Design review of a minibinder against bacterial collagenase NC10/endostatin

The target is collagenase NC10/endostatin from bacteria, possibly a single domain of it: MAHTGKRALPAVLLALGFLTPAAAQQPGEMSFFVTSAGPGQGADLGGLAGADAHCQRLAQAAGAGGHSWRAYLSTQGAGAVHARDRIGRGPWRNRSGVVIAQSVADLHSAANALTKQTALTEAGAVVNGRGDTPNTHDILTGSQPDGTAFPAGEDRTCRNWTSSTEGAAMVGHSDRIGLRDDAESVSWNTSHPSRGCSAPALQASGGAGLFYCFAVD

The starting minibinder is: MKYSWEDVDAMSMEQFIEFYDAVLADPESDLPPELRQMLEAAKAAGVNDEDLQEMFIKYLKEQQQQ

All structures and effects on binding described here are computed estimates, and none has been tested in the laboratory.

The first step makes the swaps D21E, D51Q and E54H in the binder. Asp21 forms a salt bridge with the target's Arg195, while Asp51 and Asp54's longer counterpart in this sequence, Glu54, pair with target Arg130, Glu54 also resting against target Leu179. The result is a large predicted loss. The variant cannot be placed reliably on the target, possibly because it gives up negative charge beside Arg130. The starting design remains the parent sequence, the one on which further swaps are made.

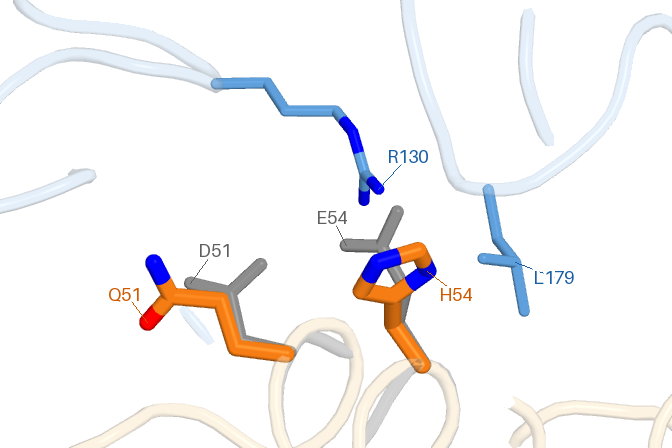
E54H and D51Q are overlaid on the parent's pose near target Arg130 and Leu179, with old side chains gray, new ones orange and target residues blue. In every panel, a dashed line is a polar contact in that particular model; a bond that most other predictions lack is treated as absent in the text.

Next come M11L, N48Y and E54Q. The backbone of binder Met11 hydrogen-bonds to target Arg180, binder Asn48 lies against target Gly206, and binder Glu54 meets target Arg130 and Leu179. The calculation strongly disfavors the combination and yields no dependable complex. Position 54 has again lost its acid, though a bulky tyrosine in the loop at 48 could also be responsible.

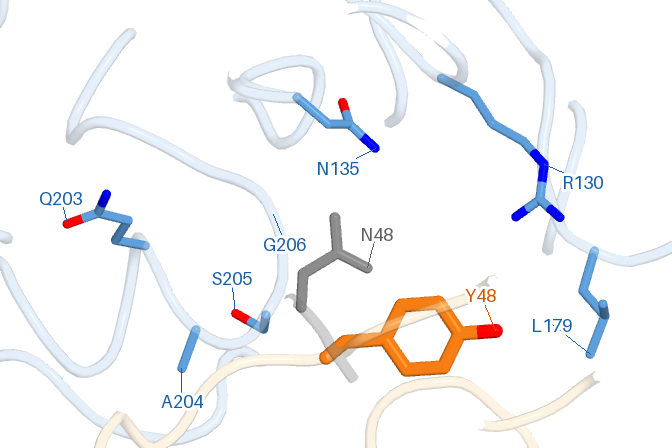
N48Y is superimposed on the parent's pose, with target residues including Asn135 and Gln203 through Gly206.

E14K, D49E and E50F alter three binder acids. Glu14 pairs with target Arg156, touches target Pro193 and sits near the like charge of target Glu154. Asp49 bridges to target Arg195, shares a backbone hydrogen bond with target Ala204 and touches the adjacent Ser205. Glu50 lies across the target's Arg130, Gly178 and Leu179, pairing with the arginine and hydrogen-bonding to the leucine's backbone. This variant is far inferior by the score, and its placement is uncertain. A charge reversal, a longer acid and a new aromatic ring arrive together, so their costs cannot be separated.

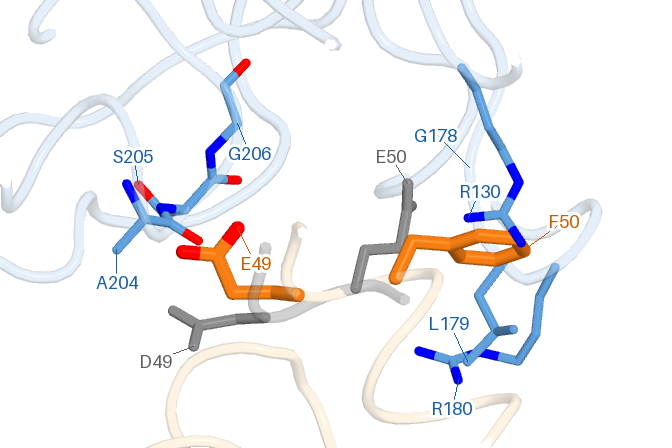
E50F and D49E are laid onto the parent's pose beside target Arg130, Leu179, Ala204 and Ser205.

The following step combines D9E, Y20M and K43R. Binder Asp9 has a backbone hydrogen bond to target Arg180, while binder Tyr20 grazes target Arg195 and binder Lys43 holds a like charge near it. A large predicted loss follows, with no trustworthy binding arrangement. The old contacts do not explain why such mild changes cost so much.

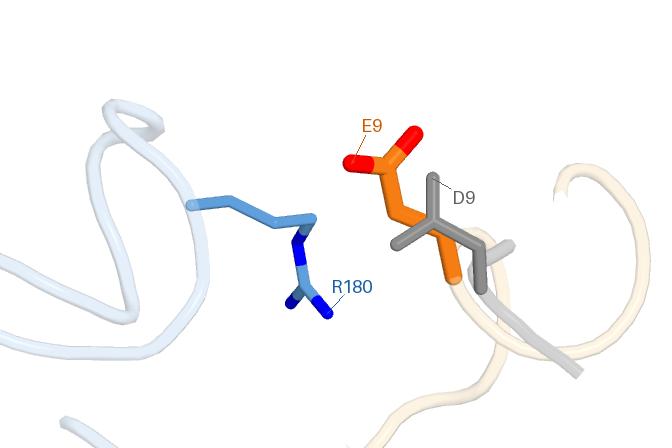
D9E is shown with target Arg180.

M11F and D21G change the binder loop residue whose backbone meets target Arg180 and the helix 2 acid that pairs with target Arg195. The pair is disfavored by the calculation, and the bound geometry is unresolved. Glycine cannot form the salt bridge and tends to loosen helices, which offers a plausible cause, although the phenylalanine may contribute.

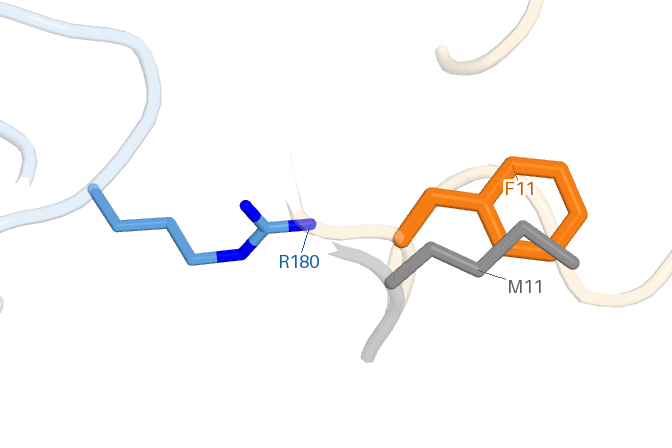
M11F appears alongside target Arg180.

E50Y, Q53L and E54Y all fall on binder helix 4. Each original residue touches target Leu179, and the glutamates also pair with target Arg130. By the score, the variant is far inferior to the parent sequence. No reliable interface emerges, suggesting that added hydrophobic bulk near Leu179 is a poor substitute for the acids facing Arg130.

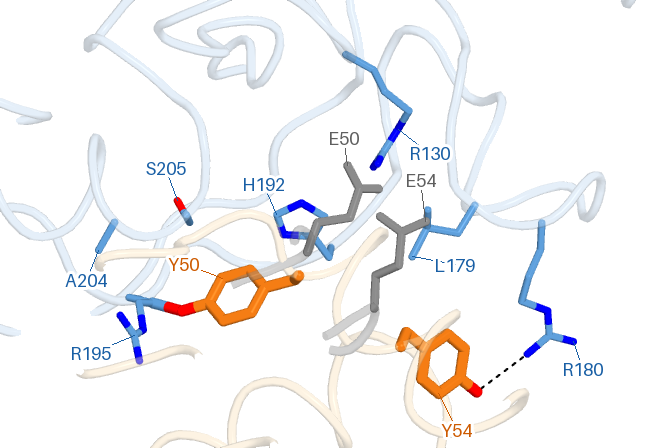
E50Y and E54Y are drawn with target residues including Arg130, Leu179 and Arg195.

On binder helix 2, M13Q and I17V replace a methionine lying against target His192 and an isoleucine lying against target Arg195. This step brings a predicted gain, and both swaps enter the parent sequence. Gln13 stays against His192 while hydrogen-bonding to it and to the backbone of target Ser205. Val17 still reaches Arg195, and binder Asp49 now nestles against that arginine too. The glutamine's amide probably suits this polar spot better than methionine does, and the smaller valine may leave useful room, but neither swap is tested alone.

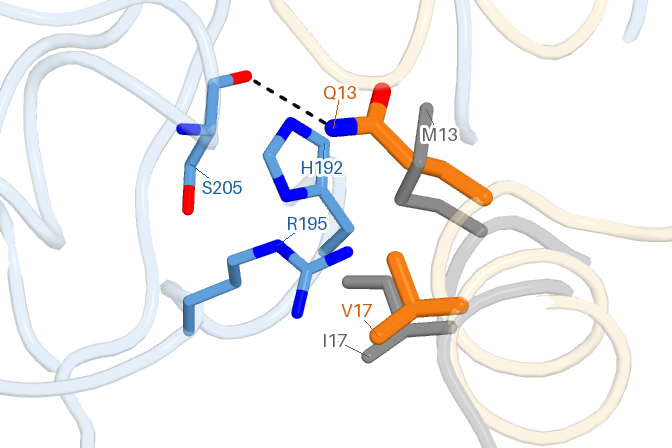
M13Q and I17V are shown with target His192, Arg195 and Ser205.

N48T and E54D are then made in the binder. Asn48 now only brushes the target's Asn135 and Gln203 through Gly206, while Glu54 still meets target Arg130 and Leu179. The score is essentially unchanged, and the parent sequence stays. Thr48 settles against Gly206 and Asp54 retains the glutamate's contacts, but binder Gln13 loses its bond to target Ser205 and binder Asp49 fits less closely against target Arg195. A shorter acid appears sufficient at 54.

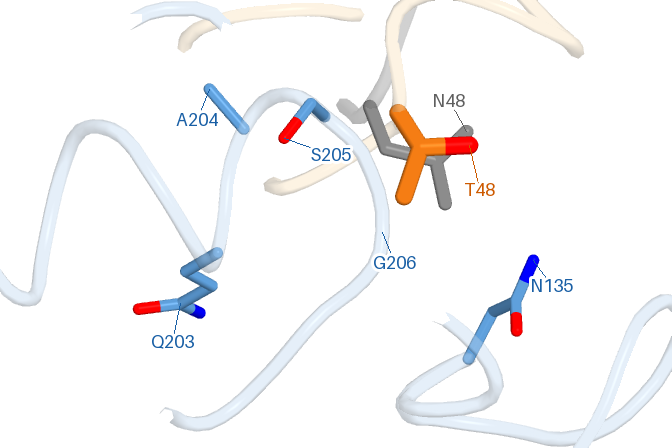
N48T is seen with target Asn135 and Gln203 through Gly206.

Another step introduces V17L, Y20P and I57L. Binder Val17 rests on target Arg195, binder Tyr20 skims the same residue, and binder Ile57 has only a glancing contact with target Leu179. The predicted loss is large, leaving no credible model of the complex. Proline within helix 2 is the likeliest cause, since it lacks the backbone hydrogen that a helix needs for its internal bonding.

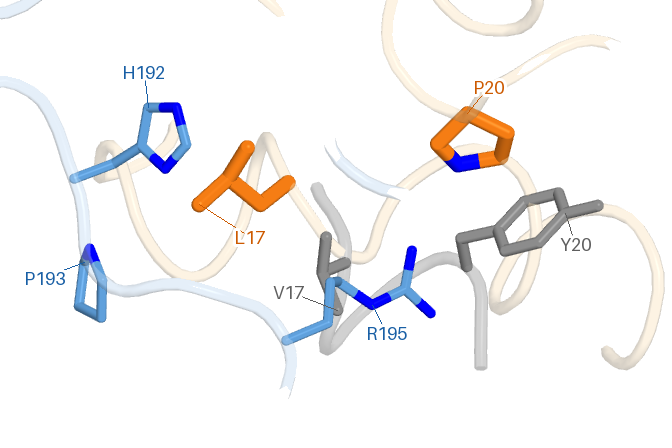
V17L and Y20P appear with target His192, Pro193 and Arg195.

M11W, N48T and D49W affect the binder's backbone link to target Arg180, its light loop contacts around target Gly206, and the hold of Asp49 on target Arg195 and Ala204. The set is heavily disfavored by the calculation, which finds no settled placement. Because Thr48 is tolerated in an earlier step, suspicion falls on the tryptophans, especially the one replacing a compact, salt-bridged acid.

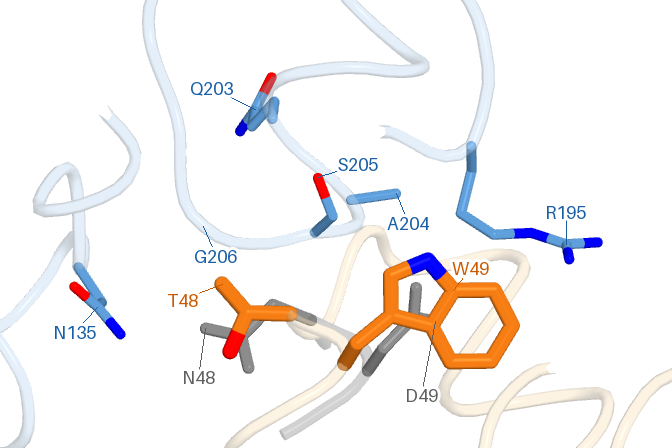
D49W and N48T are pictured with target Asn135, Arg195 and Gln203 through Gly206.

D9Q, Q13E and E50M come next. Binder Asp9 is now only in marginal contact with target Arg180, binder Gln13 bonds to target His192 and Ser205, and binder Glu50 engages target Arg130, Gly178 and the Leu179 backbone. The variant comes out about level by the score and is not carried forward. Gln9 hydrogen-bonds to the Leu179 backbone, Glu13 keeps His192 but loses Ser205, and Met50 spreads over the target's Arg130, His137, Gly178 and Leu179. Binder Glu14 loses both its bridge to target Arg156 and its closeness to target Glu154. Charge at 50 thus seems dispensable in this setting, perhaps because a long, flexible side chain can fill the same space.

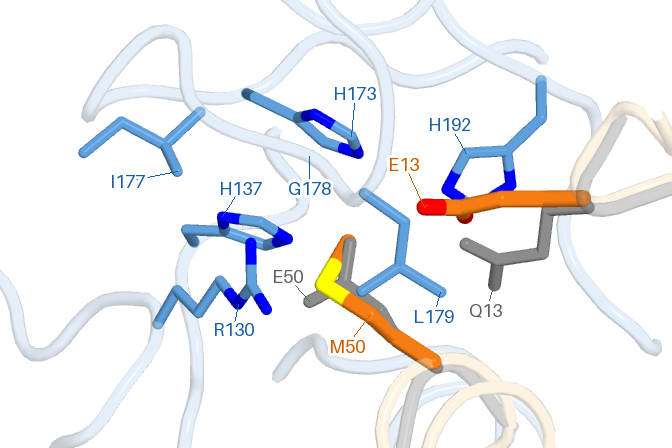
E50M and Q13E are shown with target residues including Arg130, His137, Leu179 and His192.

In A10L, S12K and E50W, binder Ala10 and Ser12 sit at the fringe of target Arg180, while binder Glu50 pairs with target Arg130. The outcome is a large predicted loss, and new contacts cannot be assigned. A rigid tryptophan may not fit where methionine does, and a lysine near Arg180 could add repulsion.

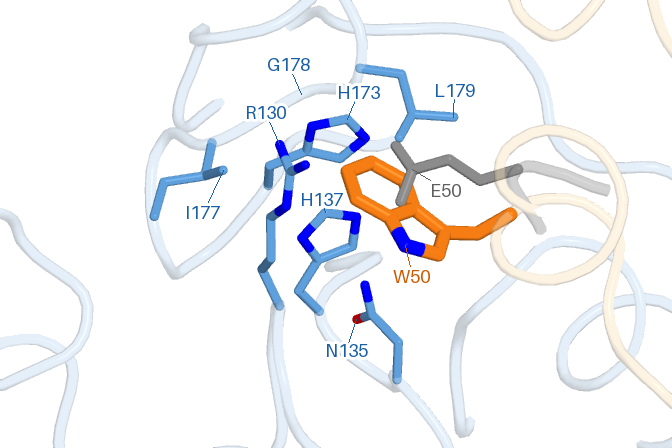
E50W is drawn with target residues including Arg130, His137, His173 and Leu179.

D9L, M11T and E50D change two binder residues beside target Arg180 and shorten the acid that spans target Arg130, Gly178 and Leu179. The design is far inferior by the score. Leu9 lies against Leu179 and Arg180, Thr11 keeps the backbone bond, and binder Ile57 gains contact with Leu179. However, Asp50 retains only the Arg130 salt bridge, and binder Gln13 loses its bond to target Ser205. Taken with the methionine result, this suggests that reach matters more than charge at 50, although the other swaps may share the blame.

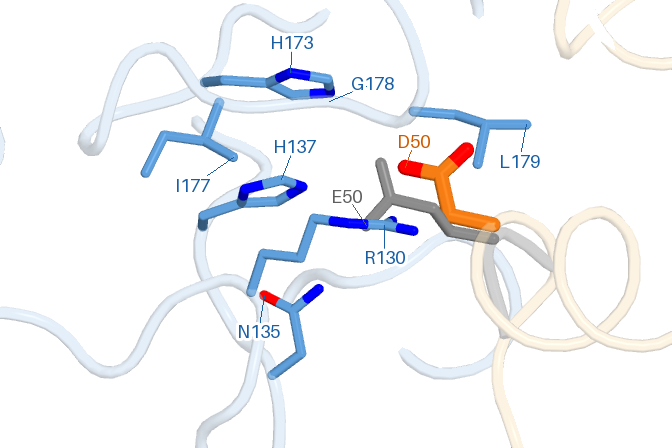
E50D appears with target residues including Arg130, His137, Gly178 and Leu179.

D49G, E50Y and E54Q replace helix 4 acids of the binder, the first paired with target Arg195 and the others with target Arg130. The calculation disfavors this by a wide margin and leaves the binder's position in doubt. Weakening the attraction to both arginines at once is a likely reason, along with another aromatic ring at 50.

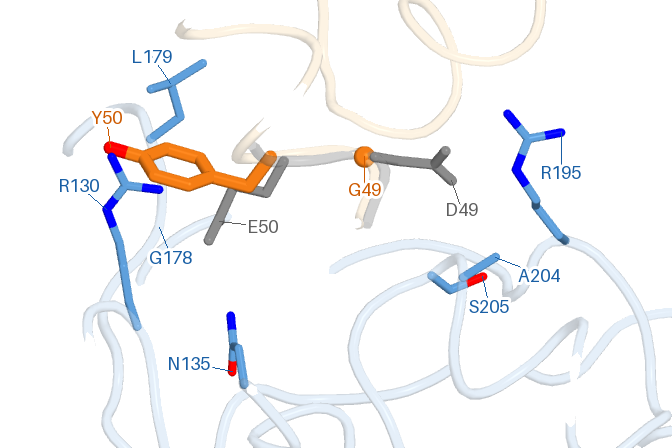
E50Y and D49G are overlaid on the parent's pose near target Arg130, Leu179, Arg195 and Ala204.

D9K, V47A and E54D follow. Binder Asp9 grazes target Arg180, binder Val47 is a loop residue without a consistent target partner, and binder Glu54 meets target Arg130 and Leu179. The variant is superior by the score and becomes the parent sequence. Lys9 only skims Leu179 and Arg180, Ala47 stays out of steady contact, and Asp54 keeps the salt bridge while letting go of Leu179. Elsewhere, binder Asn48 closes on target Ala204 and binder Ile57 on Leu179. A small change in seating may underlie the gain, but the contacts point to no single swap.

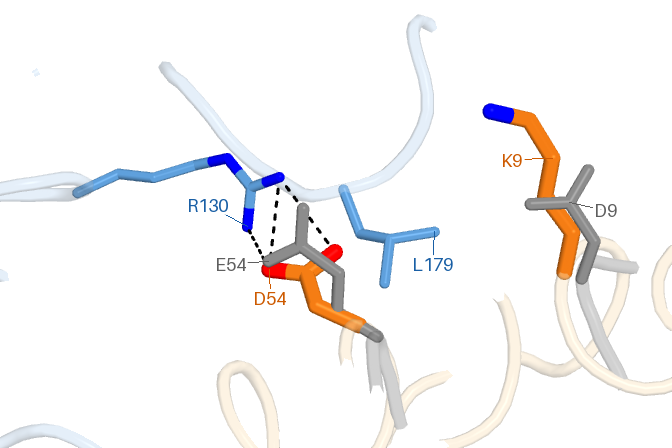
E54D and D9K are shown with target Arg130 and Leu179.

A further step applies A42G, N48T and Q53A. Binder Ala42, in helix 3, has no lasting target contact, binder Asn48 lies against target Ala204 and Gly206, and binder Gln53 against target Leu179. The calculation favors the variant, so all three swaps join the parent sequence. Thr48 keeps Gly206, Ala53 still touches Leu179, and Gly42 gains no partner. The backbone bond to target Arg180 passes from binder Met11 to Ala10, and binder Gln13 reaches Leu179. Binder Glu50 gains a hydrogen bond to target His137 and eases away from target Arg130 and Gly178 while keeping its salt bridge. The small alanine may let Leu179 settle more snugly, though its effect is not isolated.

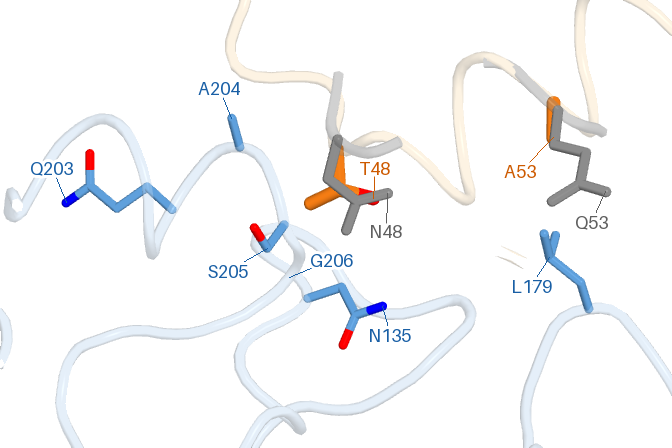
N48T and Q53A are pictured with target Asn135, Leu179 and Gln203 through Gly206.

M38Q and E62K change residues in binder helices 3 and 4, neither in regular contact with the target. The result is a predicted loss, and the swaps are dropped. The new side chains make no steady contact either, so the interface does not explain the result.

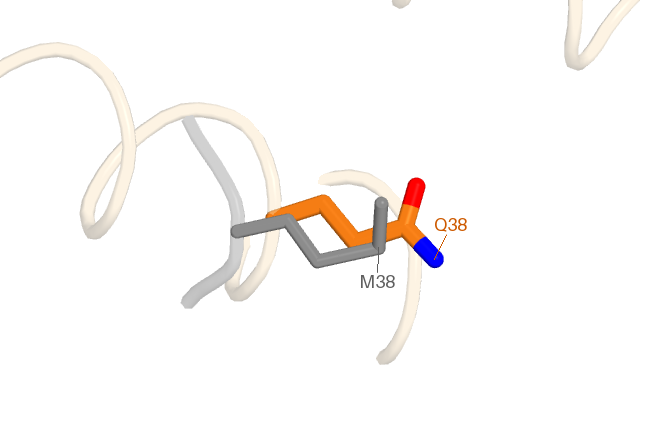
M38Q is shown with no target residue close enough to draw.

The best design overall carries D9K, M13Q, I17V, A42G, V47A, N48T, Q53A and E54D. It is far superior to the start by the score, and its interface is predicted with confidence. Its sequence is: MKYSWEDVKAMSQEQFVEFYDAVLADPESDLPPELRQMLEAGKAAGATDEDLADMFIKYLKEQQQQ

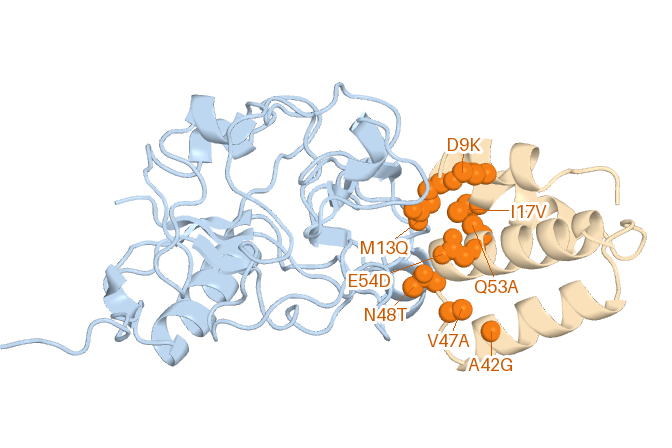
The whole final complex shows the target in pale blue, the binder in pale orange and side chains that differ from the start as orange spheres.

The predictions favor a binder that meets the target's Arg195 and Arg130 with acids. At Arg195, the binder supplies Asp21 and Asp49, with the compact Val17 alongside, and the Asp49 backbone also bonds to target Ala204. At Arg130, it supplies Glu50 and Asp54. Either acid is accepted at 54, whereas 50 seems to need length and flexibility: glutamate reaches target His137 and Leu179, and methionine is tolerated in one combination.

Around these charges, the models favor glutamine at binder position 13 for hydrogen bonds to target His192 and Ser205. They also accommodate small side chains at binder positions 53 and 48, against target Leu179 and Gly206 respectively, and retain a backbone bond from binder position 10 or 11 to target Arg180.

The calculation disfavors every variant with an aromatic residue or aspartate at binder position 50, a non-acidic residue at 54, a replacement for Met11, Asp21 or Asp49, or proline or glycine in helix 2. Each of those swaps comes with others, so these are patterns to avoid rather than proven effects of single residues.